Biochemist: The target is a transcriptional regulator from Alphaproteobacteria: MVDSTELAEVAVEASKILKAIANPDRLQILCMLVQEEMNVTSLEHATGIPQPRLSQHLARLRKEGLVTNQRNAKEIRYSLSSSEAQEIIALLHRLYCAPE

The starting antibody Fv is: VH: QVQLTESGPGLVAPSQSLSITCTVSGFSDGLLAIHWVRQPPGKGLEWLVVIYLFDLKFYNSALKSRLSISKDNSKSQVFLKMNSLQTDDTAMYYCARRNKENYWGQGTTLTVSS VL: DIELTQSPATLSVTPGDSVSLSCRASQSVSSSLHWYQQKSHESPRLLIKYASESASGIPSRFSGSGSGTDFTLSINSVETEDFGMYFCQQSNLLPRTFGGGTKLEIK

In silico complex, binder last:
Amino acid sequence: MVDSTELAEVAVEASKILKAIANPDRLQILCMLVQEEMNVTSLEHATGIPQPRLSQHLARLRKEGLVTNQRNAKEIRYSLSSSEAQEIIALLHRLYCAPE
Amino acid sequence: QVQLTESGPGLVAPSQSLSITCTVSGFSDGLLAIHWVRQPPGKGLEWLVVIYLFDLKFYNSALKSRLSISKDNSKSQVFLKMNSLQTDDTAMYYCARRNKENYWGQGTTLTVSS
Amino acid sequence: DIELTQSPATLSVTPGDSVSLSCRASQSVSSSLHWYQQKSHESPRLLIKYASESASGIPSRFSGSGSGTDFTLSINSVETEDFGMYFCQQSNLLPRTFGGGTKLEIK
Repeated sequence: MVDSTELAEVAVEASKILKAIANPDRLQILCMLVQEEMNVTSLEHATGIPQPRLSQHLARLRKEGLVTNQRNAKEIRYSLSSSEAQEIIALLHRLYCAPE
Repeated sequence: QVQLTESGPGLVAPSQSLSITCTVSGFSDGLLAIHWVRQPPGKGLEWLVVIYLFDLKFYNSALKSRLSISKDNSKSQVFLKMNSLQTDDTAMYYCARRNKENYWGQGTTLTVSS
Repeated sequence: DIELTQSPATLSVTPGDSVSLSCRASQSVSSSLHWYQQKSHESPRLLIKYASESASGIPSRFSGSGSGTDFTLSINSVETEDFGMYFCQQSNLLPRTFGGGTKLEIK
């Protein structure tokens, strides 16, 4: 059970995630990364978000722990690293895109 | 175990339309993209289309005018449609899912013949 | 669209030989180049992802290298089960594209 002090701590943590997601560009980036790992070129192509804005959003998402990267030679490949973000994207898909 | 199964009409006359279904089972994360790929007999692989979350779709440039894709999340099914079939559309048609793992169906054969 | 050119088209070898298969892209695909094996009457099987990362369950005799436009799949000491078709595929841009394939056959 969660007491009032634990509830306040959970609310702070959840609020950080929600603030990081609450942007149309970042939401599109997360939607792609929940499905496939992508480098910056692939993300720009799939989302249409231009540089430098795309890289700025990726930096924000990485700082907040929602995405992680993996270096392969000179390429940086991004992936989703937050199960909470994955569940939130799934919820939004069900709410906004569910047929009948 | 994750499994993809294609089903389709097998034989279709020229100028008609193809409709094939990919049924996905054994997964817990139902949000992942589905790709379609075809392979004419004795030839290489040709990527056709992908459908992502929020109905984001990308098509093979040469075939875009003849292709459509849709899905039914409640049935875990993806539907590929292709219009104006010709004999060179004869191929094995695969659905595939790429995420952490790479899964392919067994394929379904389409023959376009009069 | 990004064209992938595979060479040679056919490679005839004796089991135990070591071989290299080439894939060349018409423009940079960074490291987003993957290798598939396809045996007769089977679906493609992923061997190497992202140019050099081995897929799950793939024997160590398969390795990949390259980045940008030039990529190589190497098979150290070919075994009889390795005969079949090999395709490269890029995932850097949409549409995804495949190479034309290399047939590995017994000499």

How does it sit?

Structural biologist: All structures and outcomes here are computational predictions, judged at the interface rather than measured. Numbering is sequential along each chain; binder residues carry VH or VL, and the rest are the target's. CDR-H2 lies against helical residues around Met32 and His93, and both chains reach the loop residue Glu36. CDR-L3 meets Ser42 and His45, while the other VL loops face the stretch from Gln70 to Arg77.

Biochemist: VH Leu31 rests on Ala90, and VH Leu53 on Cys31, Gln35 and His93. Does VH L31Q+L53E help or harm predicted binding?

Structural biologist: It harms it greatly. No reliable bound arrangement emerges, so contacts cannot be read. Polar replacements probably suit this largely hydrophobic surface poorly.

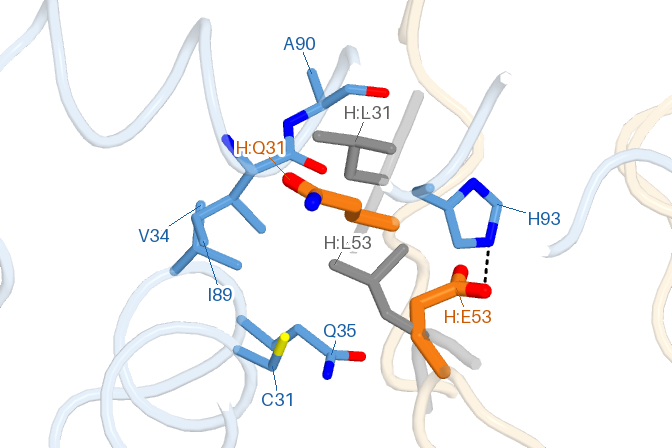
VH L53E and L31Q near Cys31, Gln35, Ala90 and His93, with old side chains gray, new ones orange and target residues blue. Here and below, any dashes link polar atoms that lie close in one sampled model; some don't hold up in repeat predictions, and the text doesn't count them.

Biochemist: VL Tyr50 lies against Arg77 and has a backbone hydrogen bond with Asn72. Is VH L31V + VL Y50I a poorer binder than the parent?

Structural biologist: Yes, a poorer one in the prediction. VH Val31 shifts to Val34 and Gln35. VL Ile50 keeps Arg77, but VL Glu53 loses its salt bridge to that arginine and its hydrogen bond to Gln70, which may outweigh new bonds elsewhere.

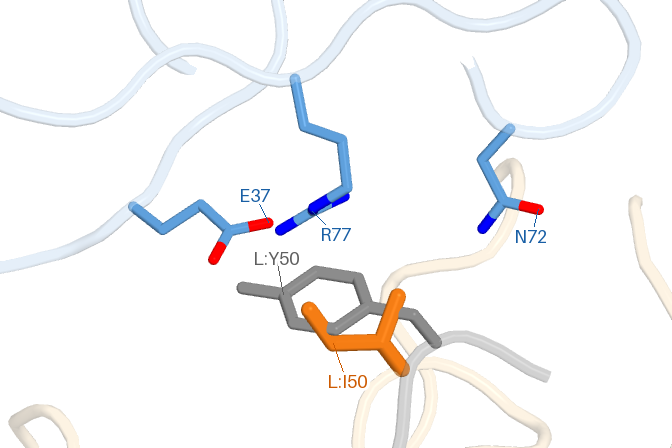
VL Y50I with Glu37, Asn72 and Arg77.

Biochemist: VH Leu56 covers Met32. Would VH L56F + VL Y50H disrupt binding?

Structural biologist: Yes, predicted binding suffers. VH Phe56 leaves Met32 and only grazes Gln28, while VL His50 keeps Arg77 but not Asn72. Tyrosine may offer the arginine a better face than histidine or isoleucine, though neither replacement comes alone.

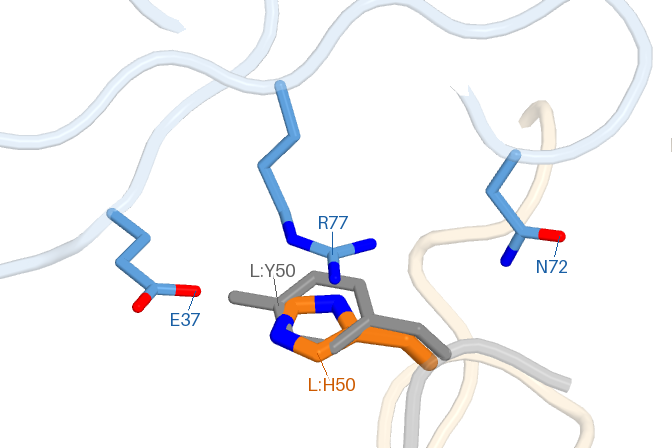
VL Y50H with Glu37, Asn72 and Arg77.

Biochemist: VL Ser30 skims Asn39 and Glu75; VL Asn92 hydrogen-bonds to Asn39 and, through backbone, Ser42. Does VL S30Y+N92L weaken binding?

Structural biologist: No, predicted binding is about unchanged. VL Tyr30 leans on Glu75, and VL Leu92 meets Thr41 while keeping the Ser42 bond. That packing may offset losing the Asn39 bond and the VL Tyr50 bond with Asn72.

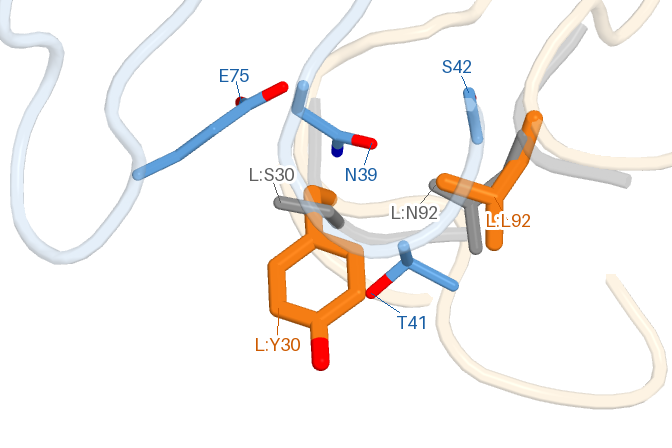
VL N92L and S30Y with Asn39, Thr41, Ser42 and Glu75.

Biochemist: VH Tyr52 nestles against Met32, Gln35 and Glu36, hydrogen-bonding to the last; VH Phe58 brushes Ala46. Does VH Y52T+F58T favor or disfavor binding?

Structural biologist: The prediction strongly disfavors it, and the complex is too uncertain to interpret. Threonine is probably too short to replace both the tyrosine's ring and its hydroxyl.

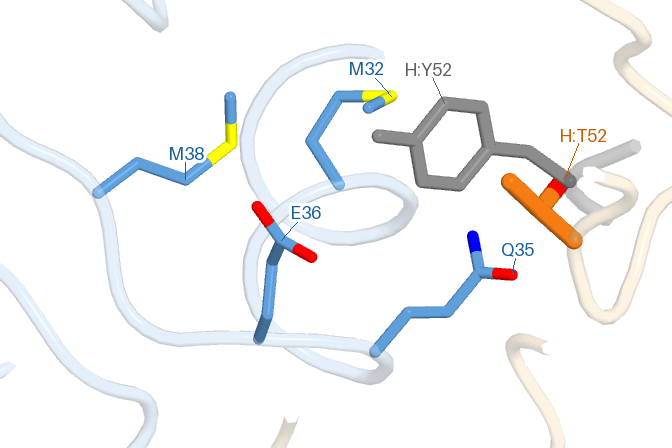
VH Y52T with Met32, Gln35, Glu36 and Met38.

Biochemist: VH Leu32 grazes Val34 and Gln35, and VH Phe54 sits among Cys31, Leu92, His93 and Cys97. How does predicted affinity change with VH L32V+F54H?

Structural biologist: It falls. VH Val32 remains marginal, while VH His54 keeps only Cys31. A smaller, more polar ring seems to fill that hydrophobic patch less well.

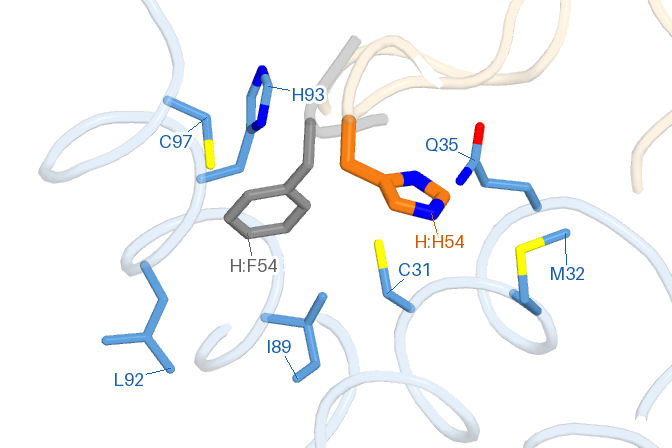
VH F54H with Cys31, Leu92, His93 and Cys97.

Biochemist: At positions already discussed, does VH L32V+Y52K help or harm?

Structural biologist: It harms predicted binding badly, leaving no dependable placement. Lysine could in principle pair with Glu36, but it lacks a flat ring to lay against Met32 and Gln35.

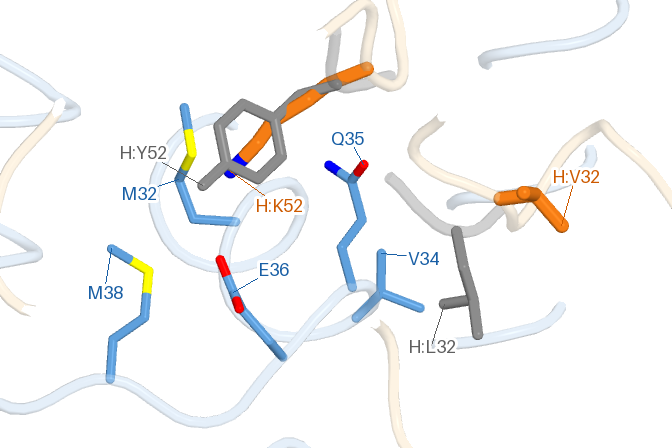
VH Y52K and L32V with Met32, Val34, Gln35 and Glu36.

Biochemist: Is VH Y52K+F58Y, which also changes the ring beside Ala46, a poorer binder than the parent?

Structural biologist: Yes, it is predicted to be far poorer, again without a trustworthy complex. The same result with different partner edits points toward VH Y52K.

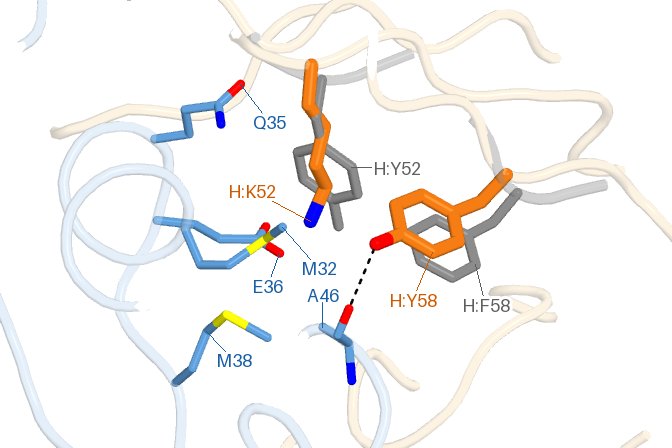
VH Y52K and F58Y with Met32, Gln35, Glu36 and Ala46.

Biochemist: Back at the VL residues beside Asn39, would VL S30D+N92L disrupt binding?

Structural biologist: No, it enhances predicted binding, and this variant becomes the parent. VL Leu92 again meets Thr41, and VL Tyr50 again loses Asn72, but now VL Asp30 hydrogen-bonds to Asn39. Only VL position 30 differs from VL S30Y+N92L, so aspartate beats tyrosine here, probably by replacing the bond VL Asn92 supplied.

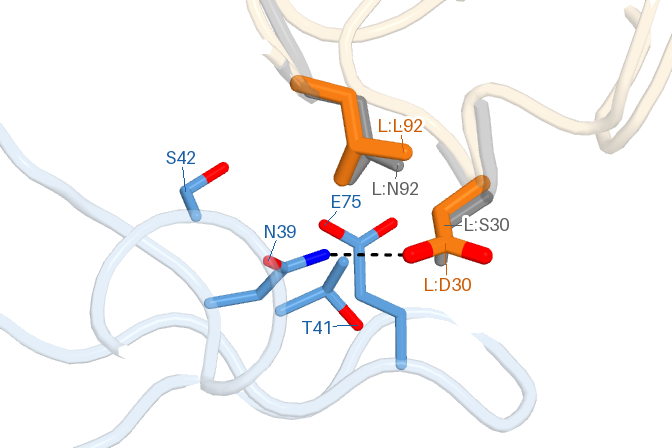
VL N92L and S30D with Asn39, Thr41, Ser42 and Glu75.

Biochemist: VH Gly30 has no steady contact, and VH Arg98 only skims Gln35 and Glu36. Does VH G30I+R98H make a weaker binder?

Structural biologist: No, a stronger one in the model, and both edits carry forward. VH Ile30 reaches Ala90, while VH His98 stays at the edge of Glu36. The added hydrophobic contact is a plausible cause, though the edits are not separated.

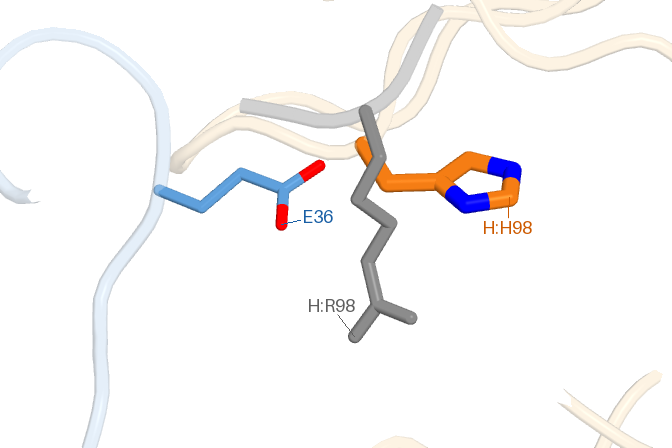
VH R98H beside Glu36.

Biochemist: VH Asp29 brushes Gln86; VL Leu94 lies on His45 and bonds to it through backbone. Is VH D29E + VL L94S favorable?

Structural biologist: Predicted binding goes neither way, so the parent stays. VH Glu29 approaches the like-charged Glu87, and VL Ser94 gives up the packing but keeps the backbone bond, which may be the more useful contact.

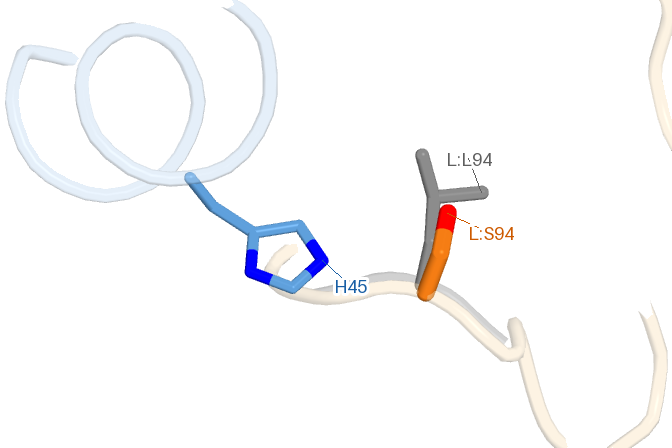
VL L94S beside His45.

Biochemist: VH Y52M+F54I replaces the rings at Glu36 and the Cys31 patch. What happens to predicted affinity?

Structural biologist: It falls sharply. VH Met52 keeps Met32 and Gln35 but loses Glu36; VH Ile54 keeps the cysteines but loses Leu92 and His93. Packing at Ala46 and His45 also slips. Hydrophobicity alone apparently cannot replace these rings.

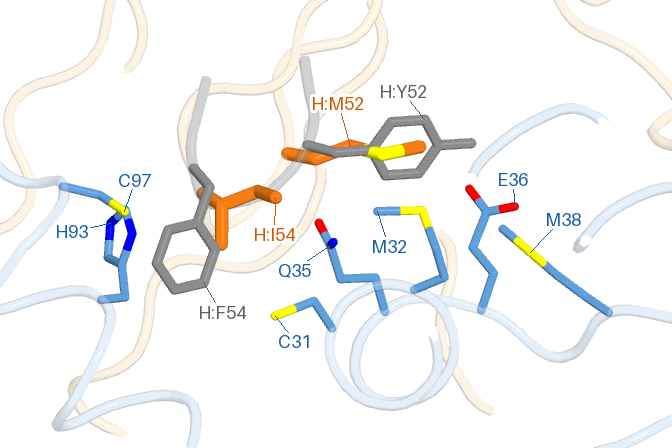
VH F54I and Y52M with Cys31, Met32, Glu36, His93 and Cys97.

Biochemist: VH Leu53 has a backbone bond to Gln35 besides its packing, and VL Ser91 now just grazes Ser42. Does VH L53D + VL S91I help or harm?

Structural biologist: It harms predicted binding severely. VH Asp53 keeps the backbone bond and His93, but its packing against Cys31 and Gln35 goes, and VL Ile91 adds little. VH Phe54 also loses Leu92, and VL Asp30 loses Asn39. As with glutamate, an acid at VH position 53 may be costly to bury.

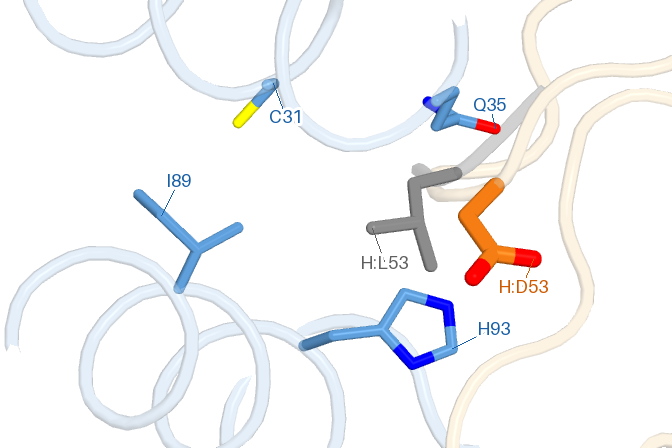
VH L53D with Cys31, Gln35, Ile89 and His93.

Biochemist: VH Leu31 touches Ala90, and VH Asn99 skims Val34, Gln35 and Glu36. Is VH L31M+N99H a poorer binder?

Structural biologist: No, it is predicted to be equivalent, and is not kept. VH Met31 has no stable contact, while VH His99 bonds to the Val34 backbone and rests on Gln35. Loss and gain may cancel.

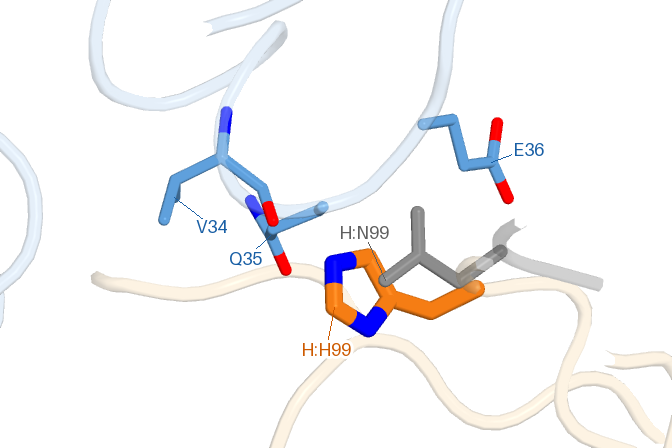
VH N99H with Val34, Gln35 and Glu36.

Biochemist: VH Ala33 sits against Gln35, and VL Leu94 against His45. Would VH A33G + VL L94H disrupt binding?

Structural biologist: No, modelled binding looks undisturbed, and the parent stays. VH Gly33 trades packing for a backbone bond to Gln35. VL His94 keeps the leucine's contacts and adds a hydrogen bond to His45, with no evident net benefit.

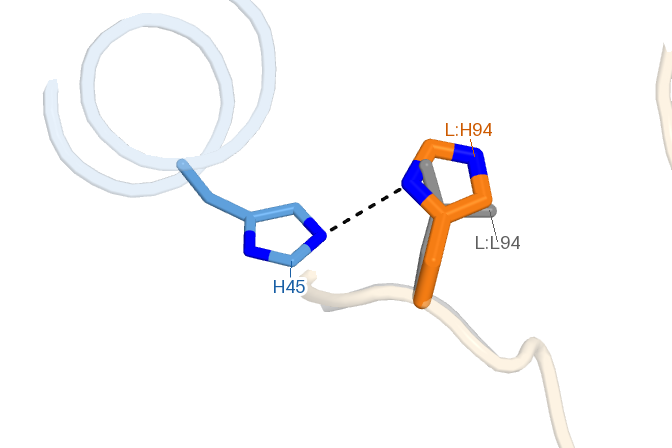
VL L94H beside His45.

Biochemist: VH Asp29 is still marginal at Gln86, and VL Ser32 now only brushes Asn39 and Glu75. Does VH D29P + VL S32A weaken binding?

Structural biologist: No, predicted binding is essentially unchanged, and neither edit is kept. The new residues make no lasting contact, but there was probably little to lose.

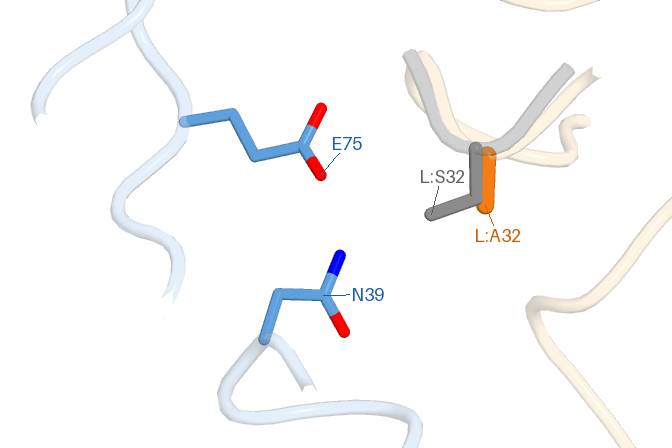
VL S32A with Asn39 and Glu75.

Biochemist: VH Asn102 has no regular target contact, and VL Ser31 has a backbone bond with Glu75. Is VH N102D + VL S31Q favorable?

Structural biologist: The prediction favors it, making it the parent. VL Gln31 keeps that bond, lies along Asn72 and Glu75, and hydrogen-bonds to Asn72. Its longer reach is the likeliest reason, but VH Asp102, though out of contact, could act indirectly: VH also gains contacts with Gln35, Met38 and His93.

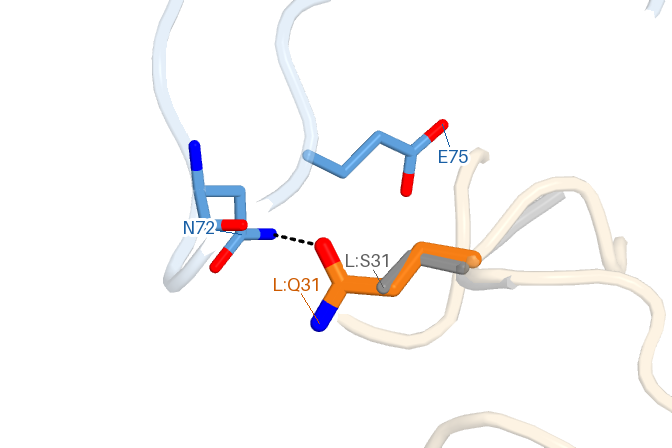
VL S31Q with Asn72 and Glu75.

Biochemist: VH Tyr52 now spans Met32, Gln35, Glu36 and Met38, with VH Leu53 on Gln35 and His93. How does predicted affinity respond to VH Y52R+L53V?

Structural biologist: It drops steeply. VH Arg52 keeps Met32 and forms a salt bridge with Glu36, but loses Gln35 and Met38. VH Val53 touches Cys31 and His93 but also loses Gln35. VH His35 lets go of Glu36, and VH Leu56 of Met32. The charge pair seems unable to make up for the lost fit.

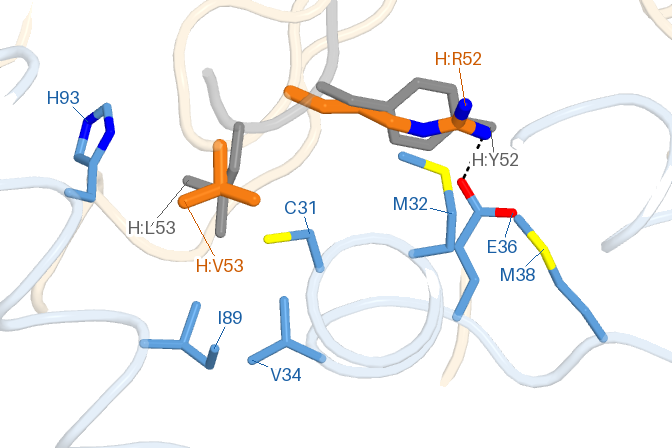
VH L53V and Y52R with Cys31, Met32, Glu36, Met38 and His93.

Biochemist: Which design comes out best overall?

Structural biologist: The one carrying VH G30I+R98H+N102D and VL S30D+S31Q+N92L. It is predicted to bind far better than the start, with a confidently modelled interface.

Its sequences are: VH: QVQLTESGPGLVAPSQSLSITCTVSGFSDILLAIHWVRQPPGKGLEWLVVIYLFDLKFYNSALKSRLSISKDNSKSQVFLKMNSLQTDDTAMYYCARHNKEDYWGQGTTLTVSS VL: DIELTQSPATLSVTPGDSVSLSCRASQSVDQSLHWYQQKSHESPRLLIKYASESASGIPSRFSGSGSGTDFTLSINSVETEDFGMYFCQQSLLLPRTFGGGTKLEIK

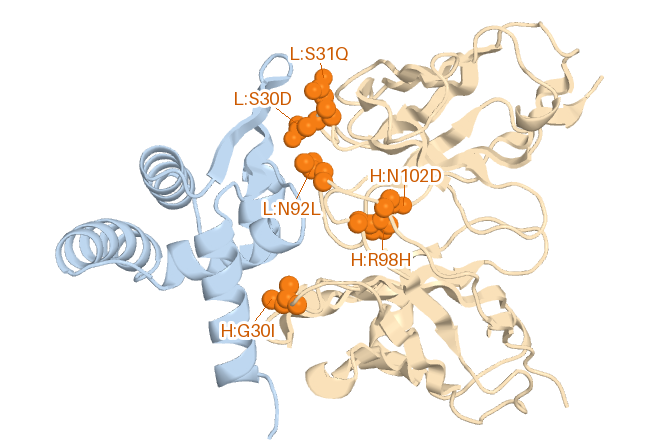
The whole final complex, target pale blue and binder pale orange, with side chains that differ from the start as orange spheres.

Biochemist: So what does this target want from a binder?

Structural biologist: The predictions favor an intact CDR-H2 core: VH Tyr52 to cover Met32 and Gln35 while bonding to Glu36, VH Leu53 against Gln35 and His93, VH Phe54 in the patch around Cys31 and Leu92, and VH Leu56 on Met32. VH His35 and VL Arg96 give Glu36 further polar partners, while VL Tyr50 and VL Glu53 hold Arg77.

Predicted gains come around that core: a hydrophobic VH Ile30 at Ala90, VL Leu92 at Thr41 with VL Asp30 accepting a hydrogen bond from Asn39, and a long polar VL Gln31 reaching Asn72. VH position 29 and VL position 94 look tolerant.

Since edits come in pairs, individual credit remains an inference. Still, the predictions argue against acids at VH position 53, against replacing the rings at VH positions 52 and 54 or VL position 50, and against trading a close aromatic fit for a salt bridge.